# Nanobody variants against tRNA 2-thiouridine synthesizing protein A

The target was tRNA 2-thiouridine synthesizing protein A.

Target sequence: MDETSVTEVDVRGLRCPLPALRTLKALRRAPAGGVLNVLADDPLARIDVPNAAREAGAELLAIRPEGAGLSFLIRSAGPNSDPRA

Starting nanobody, numbered sequentially along its chain: EVQLVESGGGLVQPGGSLRLSCAASGRTLSDFFSGWYRQAPGKGRELVAGIRDDDSGTGYADSVKGRFTISRDNAKNTLYLQMNSLRPEDTAVYYCAFLLARKGGGIASLLEYWGQGTLVTVSS

Structure prediction before any mutation:
């Protein structure tokens, strides 16, 4: 039962592979436990952004409509996290 | 203030069904995104199913589409997950959560309420 700061990452207007790459970069720079709100309107983002979260070892918390696109809430595992380690 | 009580977990054979419940108390959560998450042994926690804060749509992980149905009764402040055609790979601790993204004074934040988890074991 916490309130967590959210960093917005606006990748609307970008198309594959840029939304995923920007998401991964942002997750790797975020402190562990930090939450990103990724805003994307690429039709492929529903697949690509969750995949980037998984690659970073991050937790996908929610996918929500946002205007004509989607908002992805993602909890970072931290800069040096390796989910396989 | 806010409490989430999950129930409905247990041991079930493959092909069986279970219905999970998550009763919330302490405040109205109808404006929150709500979802079910699961964590299998040795794995990270994953979003299984979610309901948007306006009740207009649901979403499911590919691994559970067609087998699981999420629903919410706002009058009872309760979130449900109907799980049919259960498979051994569905074995996990299942958590409910209610999430509200908000801005105050130009600062974005996420208000989170999480359940304690209910174990689902699918085994012959």
């Amino acid at each position: 039962m916490d309130e967590t700061s959210v960093t917005e990452v606006d990748v609307r207007g970008l198309r594959c592979p840029l939304p995923a790459l920007r998401t991964l970069k942002a997750l790797r720079r975020a402190p562990a436990g930090g939450v990103l709100n990724v805003l994307a309107d690429d039709p492929l983002a529903r697949i690509d952004v969750p995949n980037a979260a998984r690659e970073a070892g991050a937790e996908l918390l929610a996918i929500r409509p946002e205007g004509a696109g989607l908002s992805f809430l993602i909890r970072s595992a931290g800069p040096n996290s390796d989910p396989r380690a | 203030e806010v409490q989430l009580v999950e129930s409905g977990g247990g041991l079930v054979q493959p092909g069986g069904s279970l219905r999970l419940s998550c009763a919330a108390s302490g405040r109205t959560l109808s404006d929150f995104f709500s979802g079910w998450y699961r964590q299998a042994p040795g794995k990270g926690r994953e979003l299984v199913a979610g309901i948007r804060d306006d009740d207009s749509g649901t979403g499911y992980a590919d691994s559970v589409k067609g087998r699981f149905t999420i629903s919410r009764d706002n009058a009872k402040n309760t979130l449900y997950l109907q799980m049919n055609s259960l498979r051994p790979e569905d074995t996990a601790v299942y958590y409910c959560a209610f999430l509200l993204a908000r801005k105050g004074g130009g600062i974005a934040s996420l208000l989170e309420y999480w359940g304690q988890g209910t174990l689902v074991t699918v085994s012959s």

All structures and changes in binding described here were predicted by computation, not measured.

## 1. L110→W, L111→Y and Y113→F

In the binder's CDR3, L110 made a backbone hydrogen bond with target T4 and packed on V35, L111 grazed target D2 and E3, and Y113 rested on target M1. These mutations were predicted to be highly detrimental to binding. No reliable complex emerged, and the starting design remained the parent. Tryptophan may have been too bulky beside the paired backbones, though its effect was not isolated.

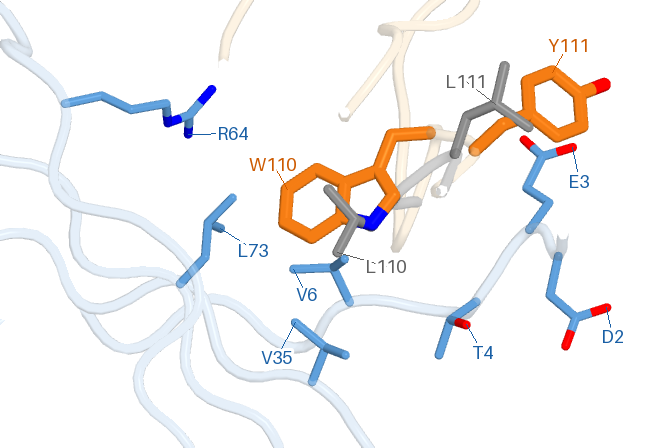
L110→W and L111→Y overlaid on the parent's pose near target D2, E3, T4 and V35, with old side chains gray, new ones orange and target residues blue. Here and below, any dashes link polar atoms that lie close in one sampled model; only those that persist from model to model count as bonds in the text.

## 2. L99→Y, A108→V and Y113→F

In CDR3, L99 packed on target L61, A108 lay against target V6 with their backbones hydrogen-bonded, and Y113 touched target M1. The variant produced much weaker predicted binding. Its position on the target was uncertain, and it was dropped. Crowding of L61 by tyrosine was one possible cause.

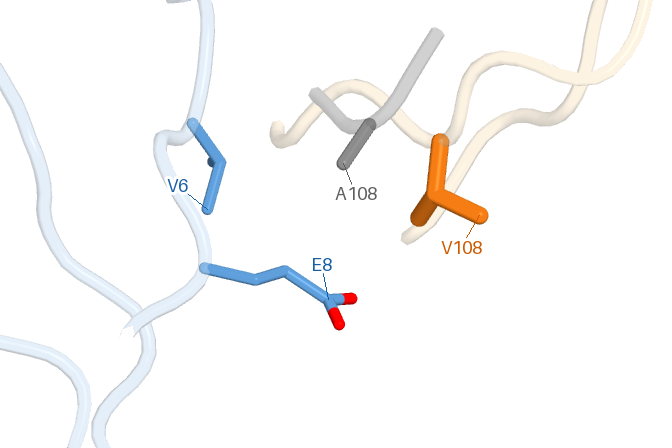
A108→V overlaid on the parent's pose near target V6 and E8.

## 3. F33→R and Y113→W

F33 in CDR1 packed on target A62, and Y113 on target M1. The variant came out far behind the parent in the predictions. It found no convincing fit and was discarded. Arginine put a charge into a nonpolar contact near target R64, which may have been unfavorable.

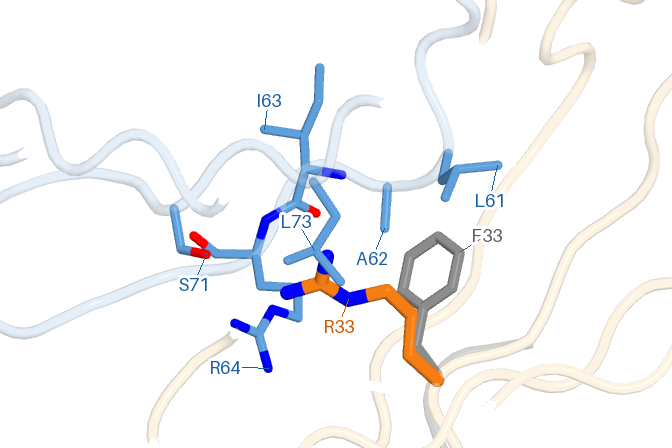
F33→R overlaid on the parent's pose near target L61, A62 and R64.

## 4. L111→V

The binder's L111 only brushed target D2 and E3. The model indicated that valine greatly weakened the interface. No dependable pose remained, and the parent was kept. Such light contacts did not explain the loss; perhaps leucine helped shape CDR3 in a way the shorter, β-branched valine could not.

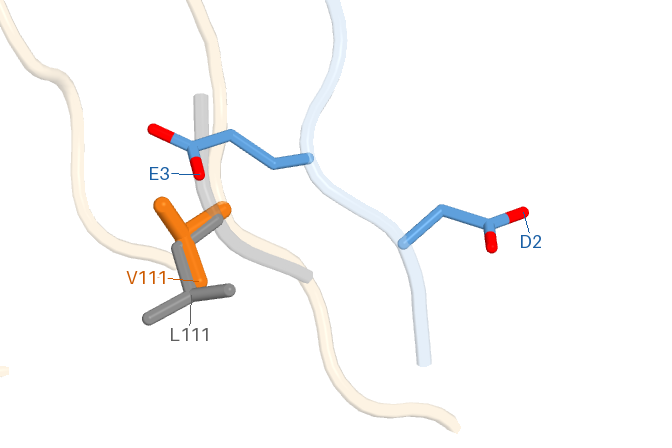
L111→V overlaid on the parent's pose near target D2 and E3.

## 5. L100→D and E112→I

In CDR3, L100 had no persistent target contact, while E112 bonded to the backbone of target D2, hydrogen-bonded to T4 and formed a salt bridge with R75. The pair was expected to impair binding severely. The model could not place the variant reliably, and it was set aside. Isoleucine lacked the carboxylate needed for R75, although D100 might also have disturbed the loop.

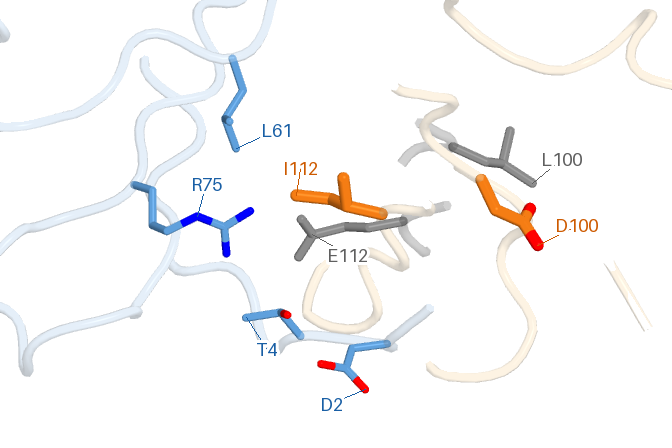
E112→I and L100→D overlaid on the parent's pose near target D2, T4, L61 and R75.

## 6. A108→M

The binder's A108 packed on target V6 and paired with its backbone. With methionine, predicted binding was essentially unchanged. M108 kept those contacts and reached target N37, but the salt bridge between binder K103 and target E8 disappeared. Gain and loss may have cancelled, and the parent stayed.

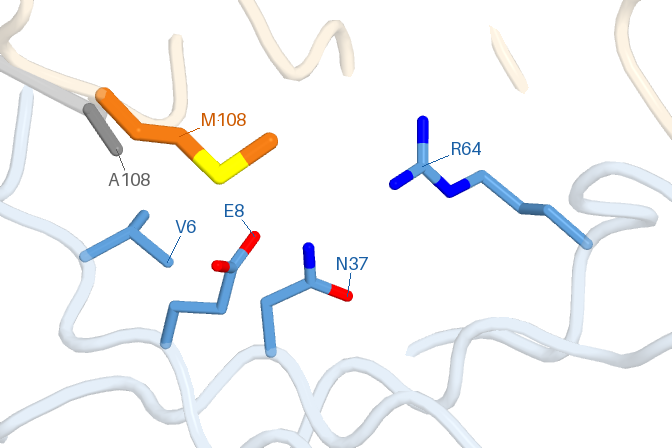
A108→M beside target V6, E8 and N37.

## 7. R52→D, L110→V and E112→T

R52 in CDR2 packed on target P65, L110 engaged target T4 and V35, and E112 held target D2, T4 and R75. Applied to the parent, this set was predicted to be very harmful to binding. It gave no trustworthy complex and was not retained. Shortening the two CDR3 side chains could have cost both the V35 packing and the R75 salt bridge.

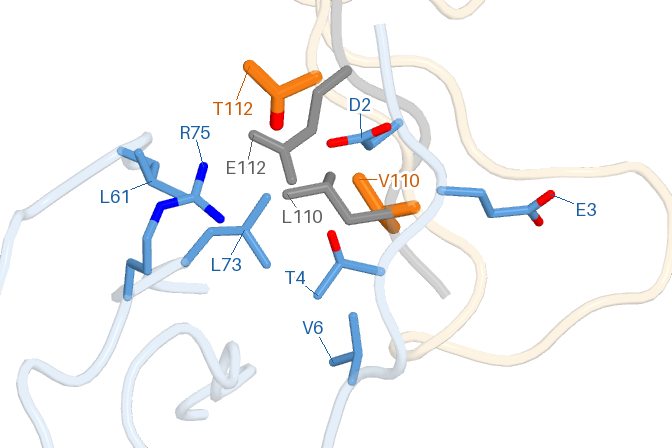
L110→V and E112→T overlaid on the parent's pose near target D2, T4 and R75.

## 8. F33→L and L99→A

The binder's F33 and L99 covered the neighboring target residues A62 and L61, respectively. The computed result of mutating both was far weaker binding. The pose became doubtful, and the parent stood. Both replacements were smaller, so they plausibly left this hydrophobic patch poorly covered.

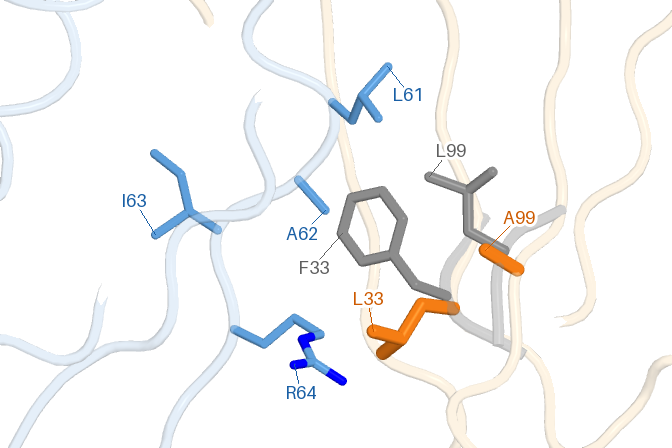
F33→L and L99→A overlaid on the parent's pose near target L61 and A62.

## 9. F33→L, L110→P and Y113→H

F33 touched target A62, L110 paired with target T4 and packed on V35, and Y113 lay on target M1. This variant ranked far below the parent in predicted binding. Its docking was unresolved, and it was abandoned. Proline has no backbone NH and fits strands poorly, so it may have broken the pairing with T4.

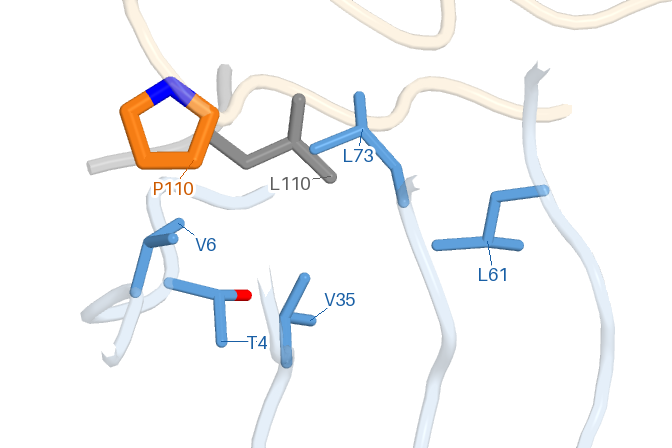
L110→P overlaid on the parent's pose near target T4, V6 and V35.

## 10. F33→M and L110→N

The binder's F33 and L110 made nonpolar contacts with target A62 and V35, respectively, and L110 also bonded to the T4 backbone. In the model, these mutations sharply weakened the interface. No credible arrangement appeared, leaving the parent in place. Polar asparagine probably suited V35 poorly, though loss of the F33 ring could have contributed.

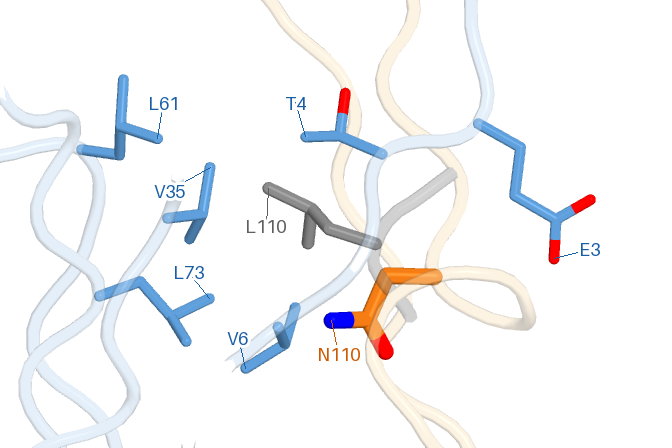
L110→N overlaid on the parent's pose near target T4, V35 and L61.

## 11. L110→V and E112→L

L110 and E112 paired with the backbones of target T4 and D2, while their side chains met V35 and R75. The combination was predicted to impair binding heavily. It yielded no well-defined complex and was rejected. As in variants 5 and 7, position 112 lost its charge, suggesting without proving that the R75 salt bridge mattered.

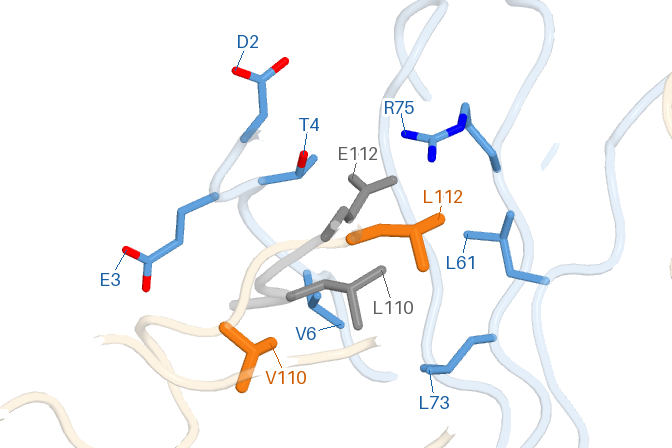
L110→V and E112→L overlaid on the parent's pose near target D2, T4 and R75.

## 12. R52→D, K103→R and A108→Y

R52 packed on target P65, K103 in CDR3 formed a salt bridge with target E8, and A108 paired with and packed on target V6. The predicted change in binding was an increase, and this variant became the parent. D52 packed against target R64 and formed a salt bridge with it, while R103 preserved the bridge to E8. Y108 kept the V6 contacts and added packing and a hydrogen bond with target N37. Charge complementarity and tyrosine's reach could both have helped, but no mutation could be credited alone.

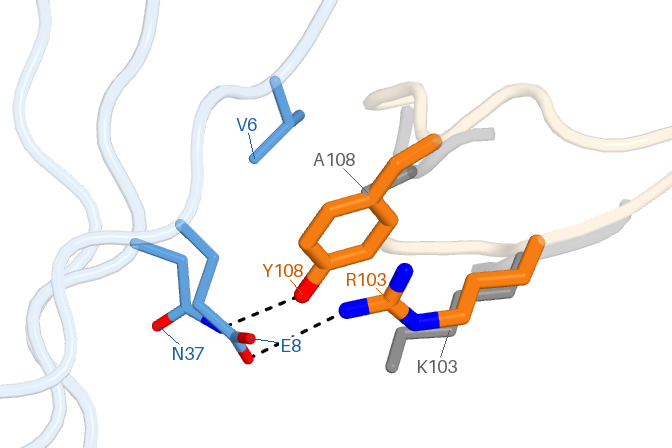
A108→Y and K103→R beside target V6, E8 and N37.

## 13. D52→L, L111→D and Y113→E

In the new parent, D52 was paired with target R64, while L111 and Y113 both packed on target M1. The mutations were predicted to be strongly detrimental to binding. The variant lacked a settled pose and was not kept. Placing carboxylates beside nonpolar M1 and acidic D2 and E3 was a plausible cause.

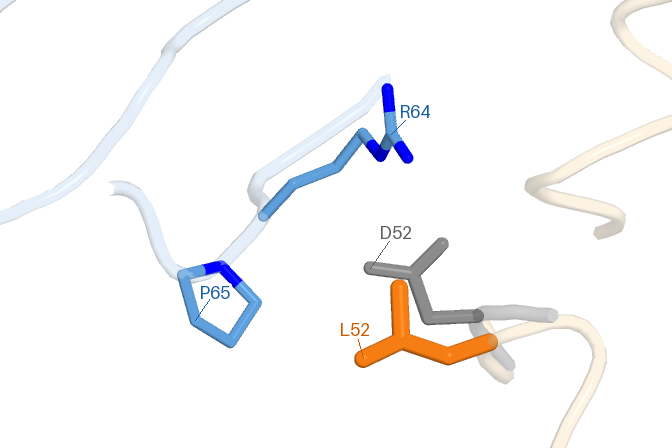
D52→L overlaid on the parent's pose near target R64 and P65.

## 14. D52→P

The binder's D52 packed on target R64 and formed a salt bridge with it. Proline produced tighter predicted binding and was carried forward. P52 gave up the R64 contacts and packed on target P65, showing that the salt bridge was dispensable in the model. A compact, rigid ring may have fitted P65 well or steadied CDR2.

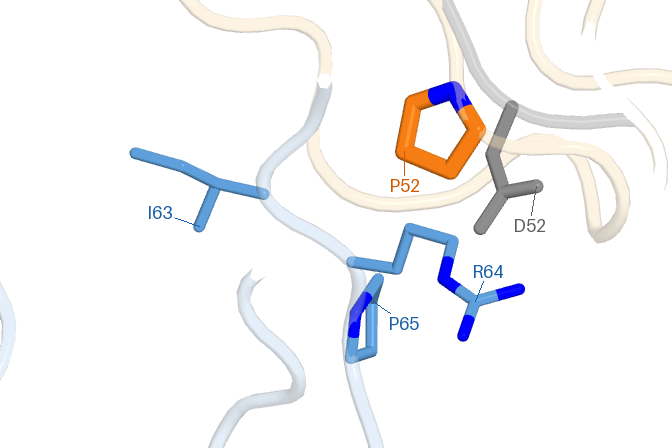
D52→P beside target I63, R64 and P65.

## 15. S109→F, L110→M and L111→Y

In CDR3, S109 touched and hydrogen-bonded to target E3, L110 engaged target T4 and V35, and L111 packed on target M1. The variant fell behind the parent in predicted binding and was dropped. M110 kept leucine's contacts and added target L61, Y111 touched M1 and E3, and binder A101 reached target L73. However, F109 packed on E3 without a hydrogen bond, and binder R102 lost its salt bridge to E3. The extra packing apparently did not repay the loss of this carboxylate's polar partners.

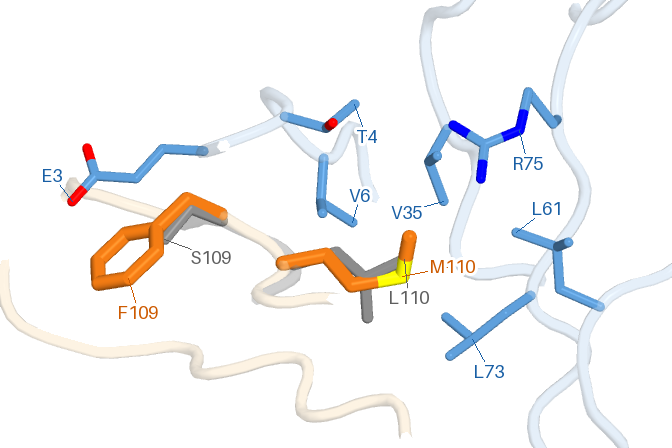
L110→M and S109→F beside target E3, T4, V35 and L61.

## 16. F33→L and Y108→L

F33 now packed on target A62 and R64, while Y108 engaged target V6 and hydrogen-bonded to N37. The modelled interface weakened, so the parent was retained. L33 kept R64 but lost A62. L108 held V6 and touched target E8 but lost N37. Leucine seemed unable to match the reach of the aromatic rings, though the two effects were not separated.

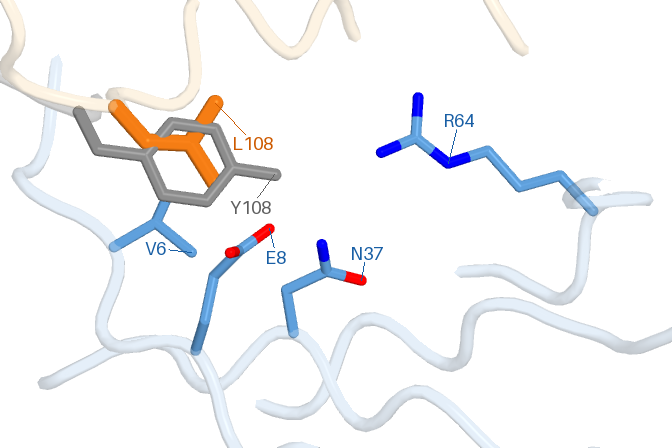
Y108→L beside target V6, E8 and N37.

## 17. L100→Y and A101→L

In CDR3, L100 had no lasting target contact, and A101 just skimmed target R64. The pair was predicted to improve binding and was adopted. Y100 still made no regular contact, whereas L101 packed on target V6 and R64. Binder Y108 traded its packing on N37 for packing and a hydrogen bond with target E8, and E112 gained packing on target D2. Leucine plausibly filled space between V6 and R64, although Y100 could have helped indirectly.

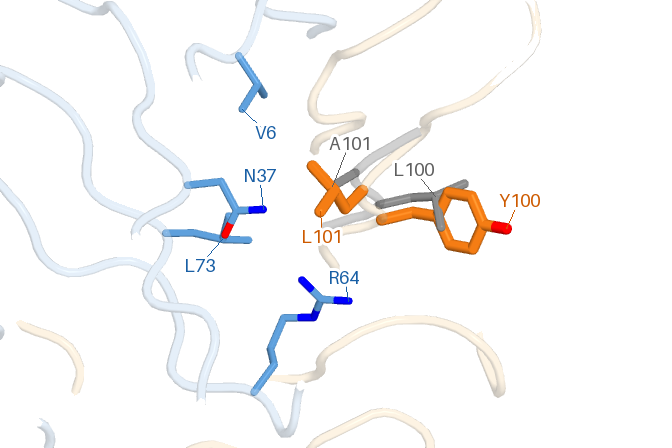
A101→L and L100→Y shown with target V6, N37, R64 and L73.

## The final design and the target's preferences

Variant 17 was the best design, with a confidently modelled interface and far better predicted binding than the start. It carried R52→P, L100→Y, A101→L, K103→R and A108→Y.

Final sequence: EVQLVESGGGLVQPGGSLRLSCAASGRTLSDFFSGWYRQAPGKGRELVAGIPDDDSGTGYADSVKGRFTISRDNAKNTLYLQMNSLRPEDTAVYYCAFLYLRRGGGIYSLLEYWGQGTLVTVSS

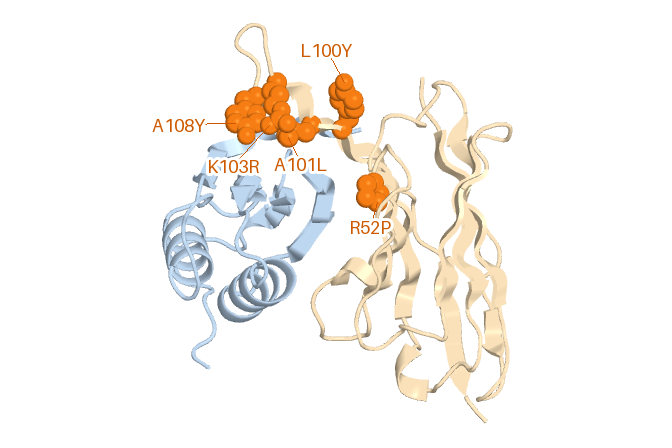
The final complex, with the target pale blue, the binder pale orange and side chains that differ from the start as orange spheres.

The predictions favored a CDR3 that paired with the target's N-terminal strand, joining binder 108, 110 and 112 to the backbones of V6, T4 and D2. The best design supported this pairing with leucine at 110 against V35, glutamate at 112 for R75, and L111 and Y113 over M1. Polar S109 and R102 satisfied target E3, and tyrosine at 108 hydrogen-bonded to E8 and N37. Binder R103 ended up forming a salt bridge with target E66.

On the neighboring surface, the predictions favored hydrophobic cover: an aromatic ring at 33 over target A62 and R64, proline at 52 against P65, leucine at 99 on L61, and leucine at 101 on V6 and R64. Framework Y37 and W114 also met target L61, L47 touched L60, and R45 paired with E59, though none was varied.

The clearest change to avoid was valine at 111, which sharply reduced predicted binding by itself. Removing the charge at 112, stripping E3 of its polar partners, or replacing F33, L99, L110 or Y113 was also disfavored, but only ever in combination with other mutations.